Scientist: A phenylalanine on a loop marks this site, on a DUF4406 domain-containing protein from Bacillota.

The target is: MNKTKYYPLVYICSPFSGDVENNVIKAQKYSRYALDKGNIPIAPHLLFPQFMSDEKERRLAMHFNYVLLGKCEEVWVFGDNISPGMAEELKIAENRNMKIKYIKEVV

The starting nanobody is: QVQLVESGGGLVQPGGSLRLSCAASRSTSRFVAVGWYRQAPGKERESVASHVKFHDTEYADSVKGRFTISRDNAKNTVYLQMNSLKPEDTAVYYCTTYRLLELEKSWGQGTQVTVSS

In silico complex, binder last:
Amino acid sequence: MNKTKYYPLVYICSPFSGDVENNVIKAQKYSRYALDKGNIPIAPHLLFPQFMSDEKERRLAMHFNYVLLGKCEEVWVFGDNISPGMAEELKIAENRNMKIKYIKEVV
Amino acid sequence: QVQLVESGGGLVQPGGSLRLSCAASRSTSRFVAVGWYRQAPGKERESVASHVKFHDTEYADSVKGRFTISRDNAKNTVYLQMNSLKPEDTAVYYCTTYRLLELEKSWGQGTQVTVSS
């Protein structure tokens, strides 16, 4: 029985609001990039909006994002601009002394 | 495919109010993003209001404080409340939605708003 390669969890920090259609496509590409580099990509902005209510569960969804962030070994920041949501995620990561990697050019 | 039907447009005097409705053929609770765009004759289509789940609502500077986007998931309807209307708001208004799982942006056919004396 072959041993499975270890894949650390990596938080995908990228824009979502604004041009949502384009940002979703980019977040998928960023997730693929992290996987190709030997990581399990964690992209909650591609997950929770599918089924959580903005009206009733906004604070809970943000909390879930931060819980998942804390479970990751690293945070990978994509794109040229830091959105307000990304800035908050980075503040939390910095307060926790997490390893943060900035990736400027994937596509 | 999501079908979007806008309504509520019409002729109104400056300073008046209108509420635009966008009825959706699918549950609006699953729309990750909703928005309103407008296009005046001879101009490019511009974003008026947009809301992405778990983010602040964004408005064009020209309508900020006067327009409010909202959604009623029980009625599968998205709204644009337009107050203090100006002649410059005259345009065809389009509803848009985005569904994450389907990677699908959808547009309605538009409703005319005319603001004049």
């Amino acid at each position: 029985m072959n041993k499975t390669k270890y894949y650390p969890l990596v938080y995908i920090c990228s824009p979502f609001s604004g041009d949502v259609e384009n940002n979703v496509i980019k977040a998928q590409k960023y997730s693929r990039y992290a996987l190709d580099k030997g990581n399990i990509p964690i992209a909650p902005h591609l997950l929770f909006p599918q089924f959580m209510s903005d009206e009733k569960e906004r604070r809970l969804a943000m909390h879930f994002n931060y819980v998942l962030l804390g479970k990751c070994e690293e945070v990978w920041v994509f794109g040229d601009n830091i959105s307000p949501g990304m800035a908050e995620e980075l503040k939390i990561a910095e307060n926790r002394n997490m390893k943060i990697k900035y990736i400027k050019e994937v596509v | 495919q999501v079908q979007l039907v806008e309504s509520g447009g019409g002729l109104v005097q400056p300073g008046g109010s209108l509420r635009l409705s966008c009825a959706a053929s699918r549950s609006t609770s699953r729309f990750v993003a909703v928005g309103w765009y407008r296009q005046a004759p001879g101009k490019e289509r511009e974003s008026v209001a947009s809301h992405v789940k778990f983010h602040d609502t964004e408005y064009a500077d020209s309508v900020k404080g006067r327009f409010t986007i909202s959604r009623d998931n029980a009625k599968n309807t998205v709204y644009l409340q337009m107050n203090s209307l100006k002649p410059e708001d005259t345009a065809v208004y389009y509803c848009t939605t985005y569904r994450l799982l389907e990677l699908e942006k959808s547009w309605g056919q538009g409703t005319q708003v005319t603001v004049s004396s």

Numbering is sequential along each chain, not by antibody convention. Where does the nanobody sit?

Colleague: Its CDR2 lies across the target's loops, near F16 and D54, while CDR3 meets helical residues including E21 and V24. Every structure and outcome here is a computed prediction, with no assay behind it.

Scientist: Each mutant is compared with the template, the best design so far. Take S29D in CDR1, with E102T and K105R in CDR3. Only K105 has a steady contact, with target E21.

Colleague: Predicted affinity rises, and this becomes the template. R105 forms a salt bridge with E21, D29 grazes target S53 and D54, and T102 makes no lasting contact. The charge pairing may help, but no mutation is isolated.

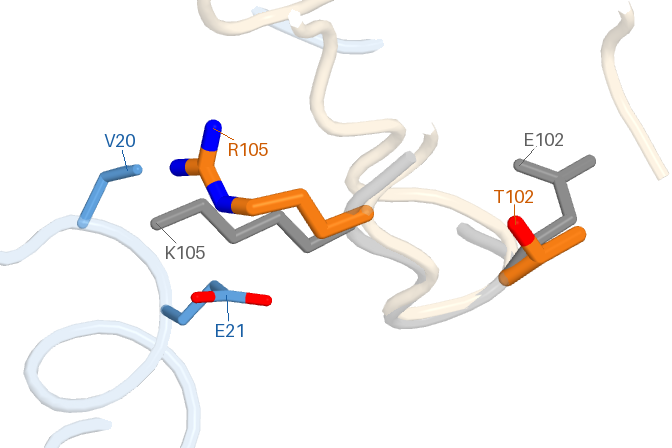
K105R and E102T with target V20 and E21; old side chains are gray, new ones orange and target residues blue. Throughout, dashed lines are the polar contacts of just the one model drawn; some don't hold up in repeat predictions, and the text doesn't count them.

Scientist: What about V52L, F54S and L100N? In CDR2, V52 touches target F16, S17 and V20, and F54 nestles among target P49, M52, D54, R58 and A61. CDR3's L100 meets target V24, L46, P49 and Q50.

Colleague: The mutant ranks far worse, with no reliable placement on the target. Small polar replacements probably sacrifice nonpolar packing.

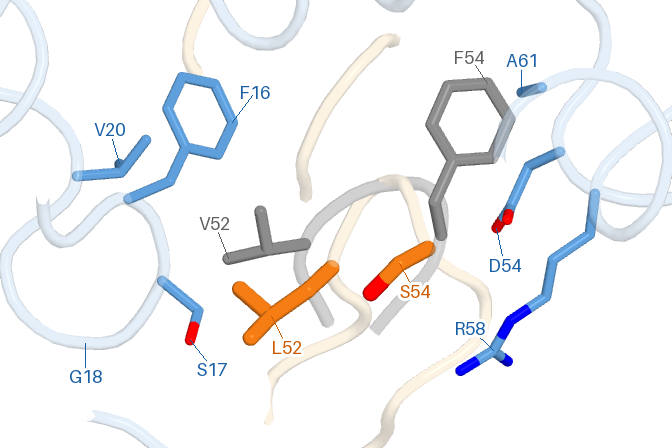
F54S and V52L, overlaid on the template's pose, with target F16, V20 and R58.

Scientist: And D29L, H55Y and R105K? D29 grazes target S53 and D54, CDR2's H55 touches target F16 and S17, and R105 pairs with E21.

Colleague: It scores below the template. L29 rests against S53, Y55 keeps the histidine's contacts, and lysine also makes the salt bridge. Binder K53 loses contact with target D54, but the cause of the drop is unclear.

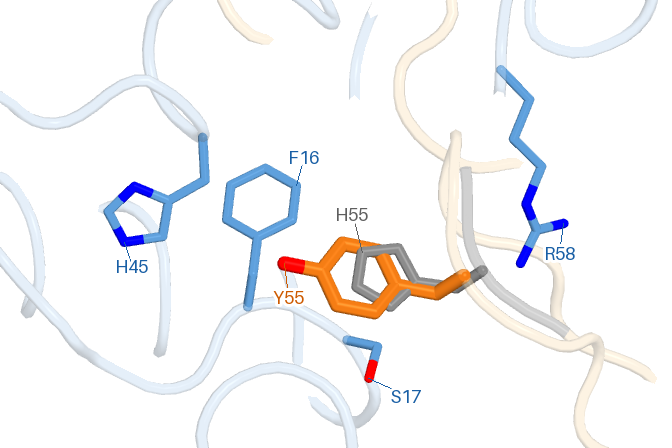
H55Y with target F16, S17 and R58.

Scientist: Consider F54L, Y98E and L100M. F54 and L100 occupy their patches, and CDR3's Y98 lies against target V20, E21 and V24.

Colleague: Predicted binding is sharply reduced, and the pose is uncertain. Two rings disappear, and glutamate beside target E21 may be repelled.

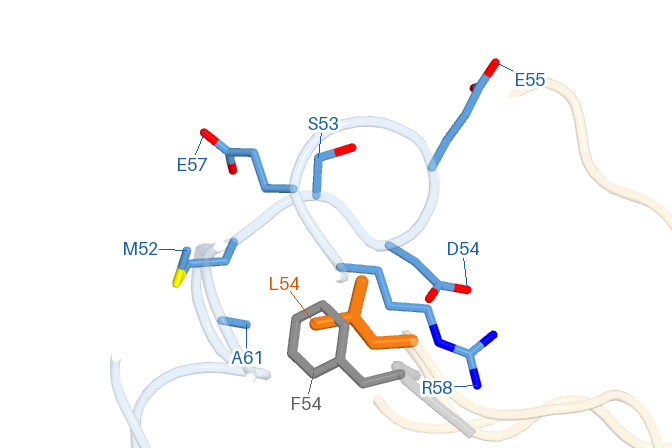
F54L, overlaid on the template's pose, with target M52, D54 and R58.

Scientist: How do V32W, H51K and Y98N fare? CDR1's V32 touches target F16 and P49, CDR2's H51 hydrogen-bonds to target D54, and Y98 covers V20.

Colleague: Far worse in the ranking, without a dependable pose. Tryptophan may be too bulky for valine's space, while asparagine offers little nonpolar surface.

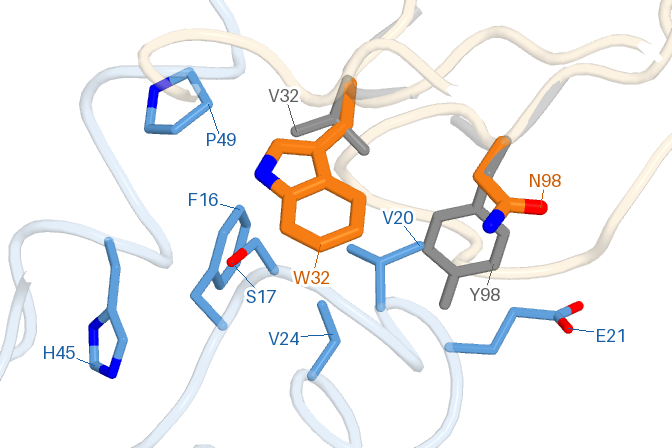
V32W and Y98N, overlaid on the template's pose, with target F16, V20 and P49.

Scientist: Suppose F54Q, Y98V and R105K, changing the ring beside target P49, the ring over V20 and the partner of E21.

Colleague: Predicted affinity falls steeply, and no binding mode is convincing. Lysine can still pair with E21, so the lost rings are likelier causes.

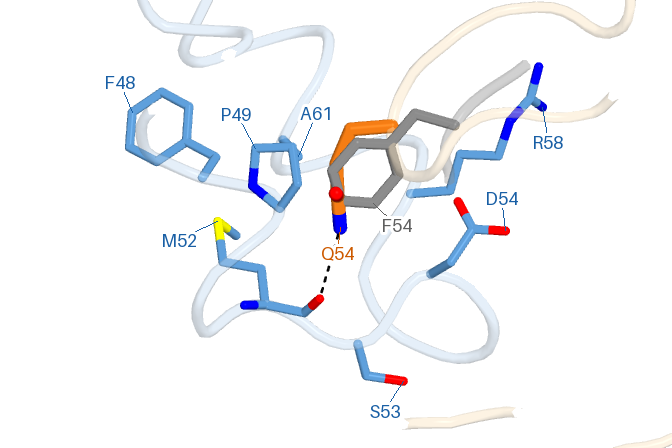
F54Q with target P49, M52 and R58.

Scientist: What of V32I, K53R and F54Y? V32 and F54 both touch target P49, and CDR2's K53 hydrogen-bonds to the backbone of target P49 and M52.

Colleague: This scores far below the template and cannot be placed reliably. Each mutation keeps similar chemistry but adds bulk, which suggests a tight fit around P49.

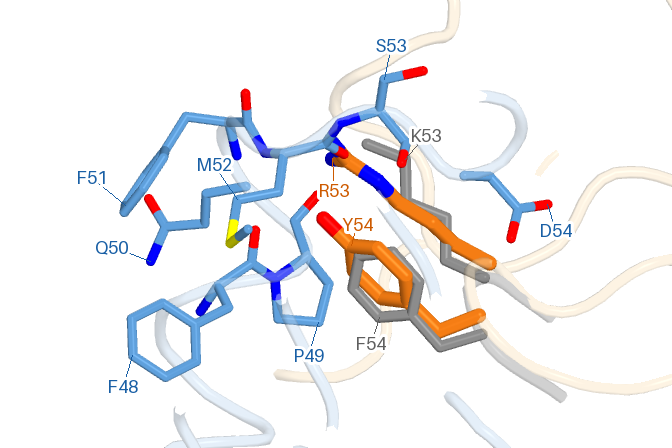
F54Y and K53R, overlaid on the template's pose, with target P49, M52 and D54.

Scientist: And L103R alone? This CDR3 leucine only brushes target V24 and Q28.

Colleague: Predicted binding is essentially unchanged, so the template stays. R103 hydrogen-bonds to Q28, and binder D29 settles against target S53. A bond at the rim may gain little because water competes for it.

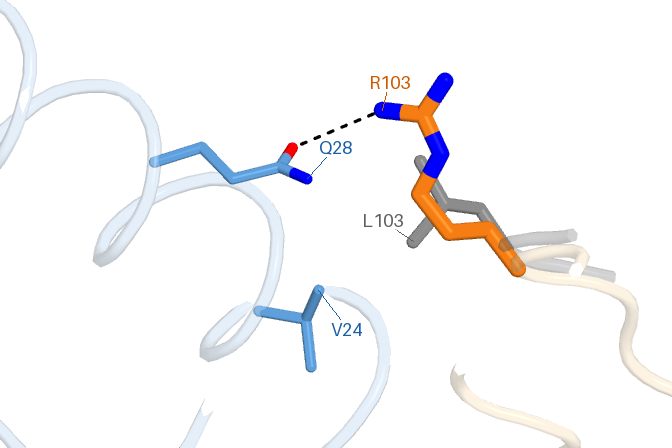
L103R with target V24 and Q28.

Scientist: Take V52L, K53D and L103F. V52 rests on target F16, K53 meets the target backbone and D54, and L103 skims the rim.

Colleague: It ranks much worse, with an uncertain pose. Aspartate cannot donate lysine's hydrogen bonds and may repel target D54, though the other mutations could contribute.

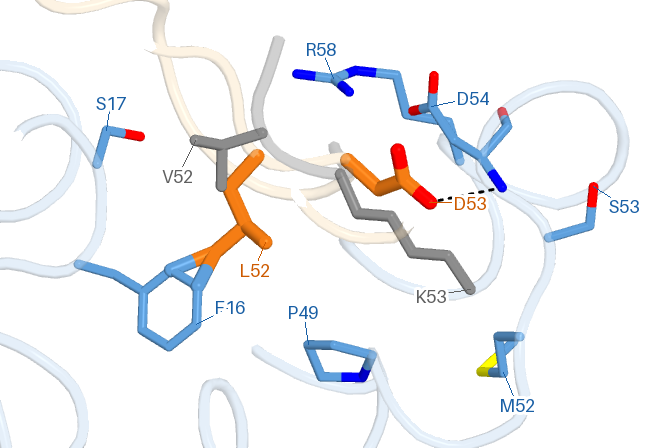
V52L and K53D with target F16, P49 and D54.

Scientist: What happens with just K53Y, at that lysine bonded to the backbone of target P49 and M52?

Colleague: Predicted affinity falls a long way, and this mutation alone leaves no trustworthy pose. A slender chain ending in an amine probably reaches backbone carbonyls in a way a rigid ring cannot.

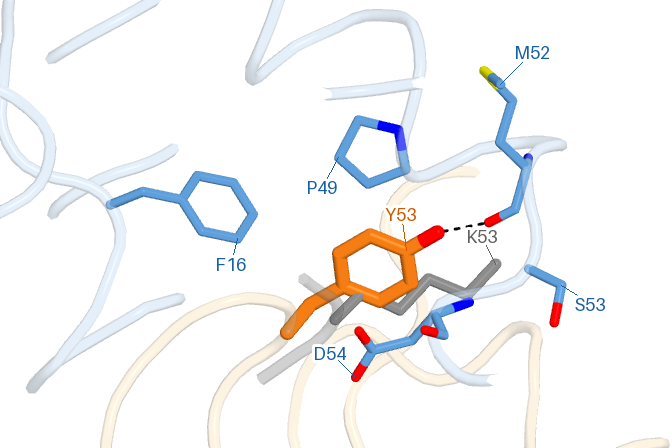
K53Y with target P49, M52 and D54.

Scientist: And F54H by itself? Besides filling its pocket, F54 hydrogen-bonds through its backbone to target D54 and R58.

Colleague: Predicted binding is greatly reduced. H54 stays in the pocket, adding contact with target F48 and hydrogen bonds to the backbone of target M52 and S53, but losing the bond to R58. Those additions apparently cannot compensate for burying a smaller, more polar ring.

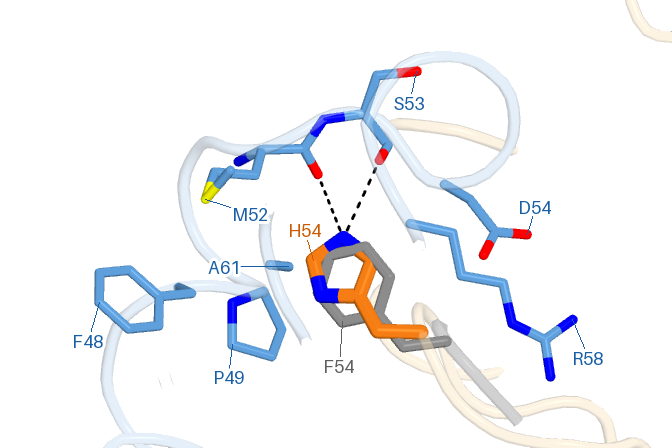
F54H with target F48, P49, M52 and R58.

Scientist: How about D29S, V52I and R105Y? D29 lightly touches target S53, V52 lies against F16 and V20, and R105 pairs with E21.

Colleague: The mutant scores well below the template, with no credible pose. Tyrosine cannot form the salt bridge, and isoleucine may crowd the target's F16 loop.

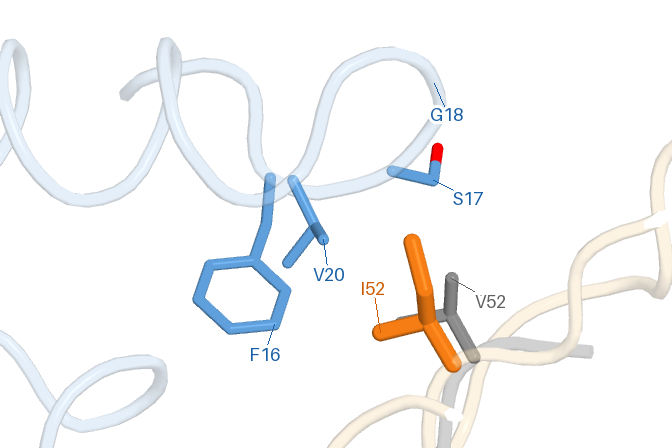
V52I with target F16, S17 and V20.

Scientist: Consider V52M, H55W and Y98H. V52 and H55 both touch target F16 and S17, and Y98 covers V20.

Colleague: A large fall in predicted affinity follows, and the placement is doubtful. Two larger side chains may overfill the space by that loop, and histidine is a more polar cover for V20.

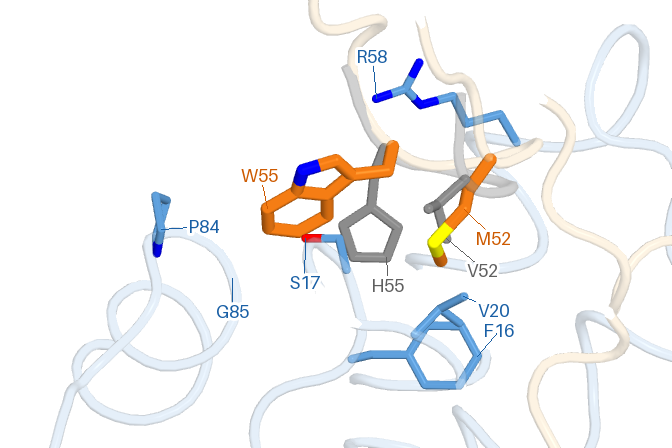
H55W and V52M, overlaid on the template's pose, with target F16, S17 and V20.

Scientist: What does L101R do? This CDR3 leucine makes glancing contact with target Q50.

Colleague: It ranks better and becomes the template. R101 also just grazes Q50, so the contacts don't explain the gain.

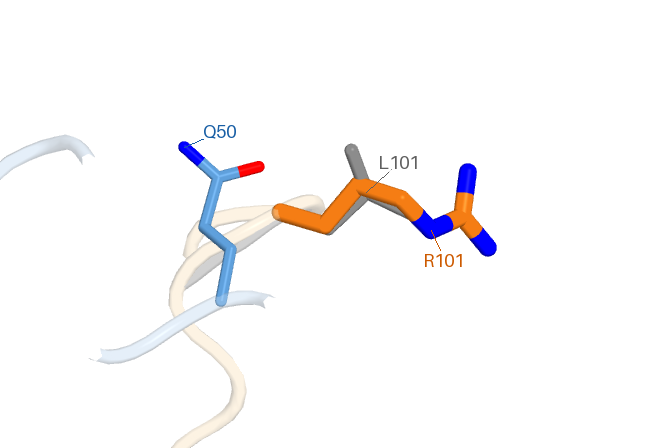
L101R with target Q50.

Scientist: And T28I, R30S and Y98F? T28 and R30, in CDR1, have no steady contacts, while Y98 touches target V20, E21 and V24.

Colleague: Predicted binding is improved, and all three carry forward. I28 and S30 stay clear of the target, and F98 keeps V20 and E21 but leaves V24. The hydroxyl seems dispensable, though CDR1 might also be reshaped: D29 now hydrogen-bonds to target S53 and the backbone of target D54.

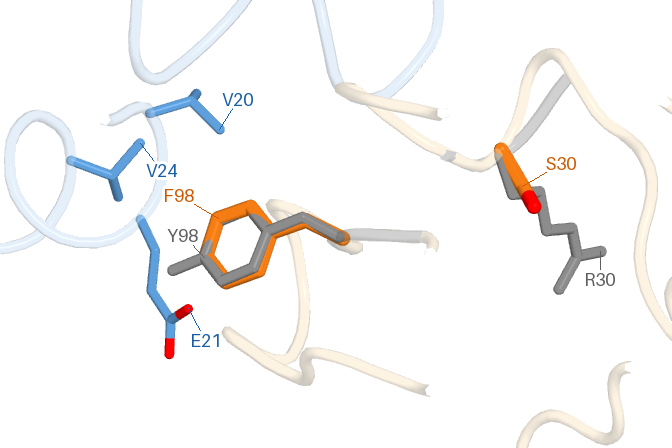
Y98F and R30S with target V20, E21 and V24.

Scientist: Suppose D29L, L100N and L103Y. D29 has those hydrogen bonds, L100 sits against target V24 and L46, and L103 brushes Q28.

Colleague: It ranks far worse, and no pose is reliable. Leucine cannot make aspartate's side-chain bonds, and asparagine probably suits L100's largely nonpolar patch poorly.

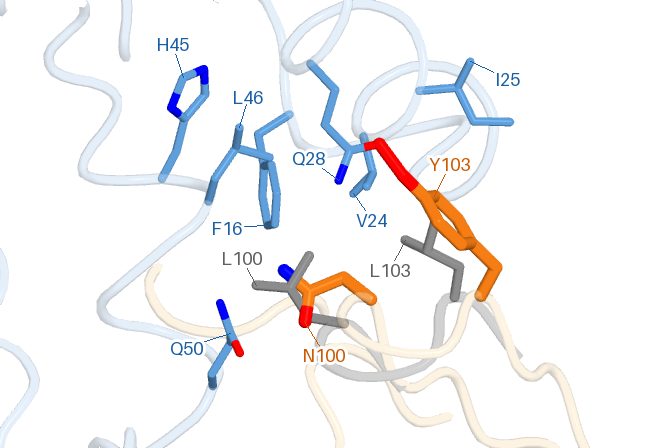
L100N and L103Y with target V24, Q28, L46 and Q50.

Scientist: What about F98Y, L103D and R105G? F98 touches target V20 and E21, L103 skims V24 and Q28, and R105 pairs with E21.

Colleague: Predicted affinity falls sharply, leaving the pose unresolved. Earlier templates accommodate tyrosine, so losing the salt bridge or adding the acid is the likelier cause.

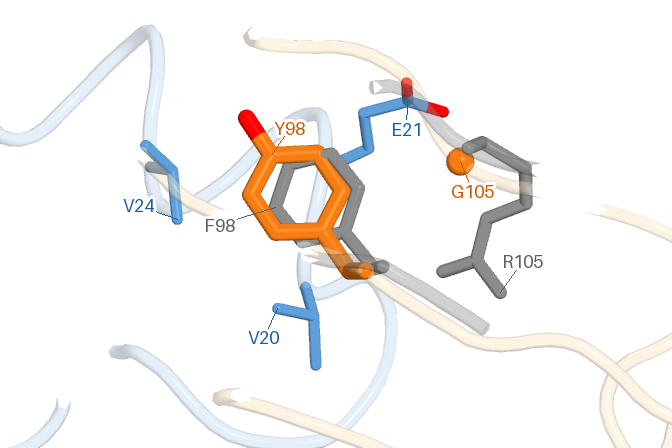
F98Y and R105G with target V20, E21 and V24.

Scientist: Which design is best overall?

Colleague: The one with T28I, S29D, R30S, Y98F, L101R, E102T and K105R. It ranks far better than the start, with a confidently predicted interface.

Its sequence is: QVQLVESGGGLVQPGGSLRLSCAASRSIDSFVAVGWYRQAPGKERESVASHVKFHDTEYADSVKGRFTISRDNAKNTVYLQMNSLKPEDTAVYYCTTFRLRTLERSWGQGTQVTVSS

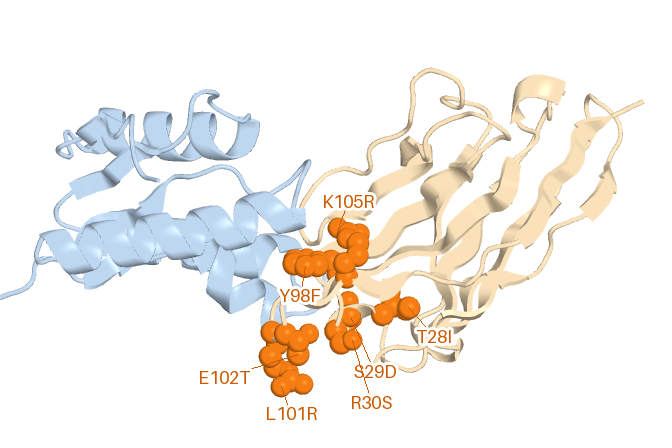
The final complex, with the target pale blue, the binder pale orange and side chains changed from the start as orange spheres.

Scientist: So what does this target want from a binder?

Colleague: The predictions most clearly favor keeping the binder's K53, for the target backbone at P49 and M52, and F54, for the adjoining pocket. Single mutations support both.

Combined mutations give less certain support for small valines at binder positions 32 and 52 against target F16, an aromatic ring at 98 over V20, leucine at 100 against V24 and L46, and a positive charge at 105 for E21. In the final model, binder D29, H51 and framework R71 make polar contacts around target D54, and binder D56 pairs with target R58. Arginine is favored at binder position 101, for unclear reasons.

The predictions argue against extra bulk near the target's F16 and P49, polar replacements in nonpolar patches, and acids in place of binder K53 or the ring at 98. An added hydrogen bond is no guarantee of better predicted binding.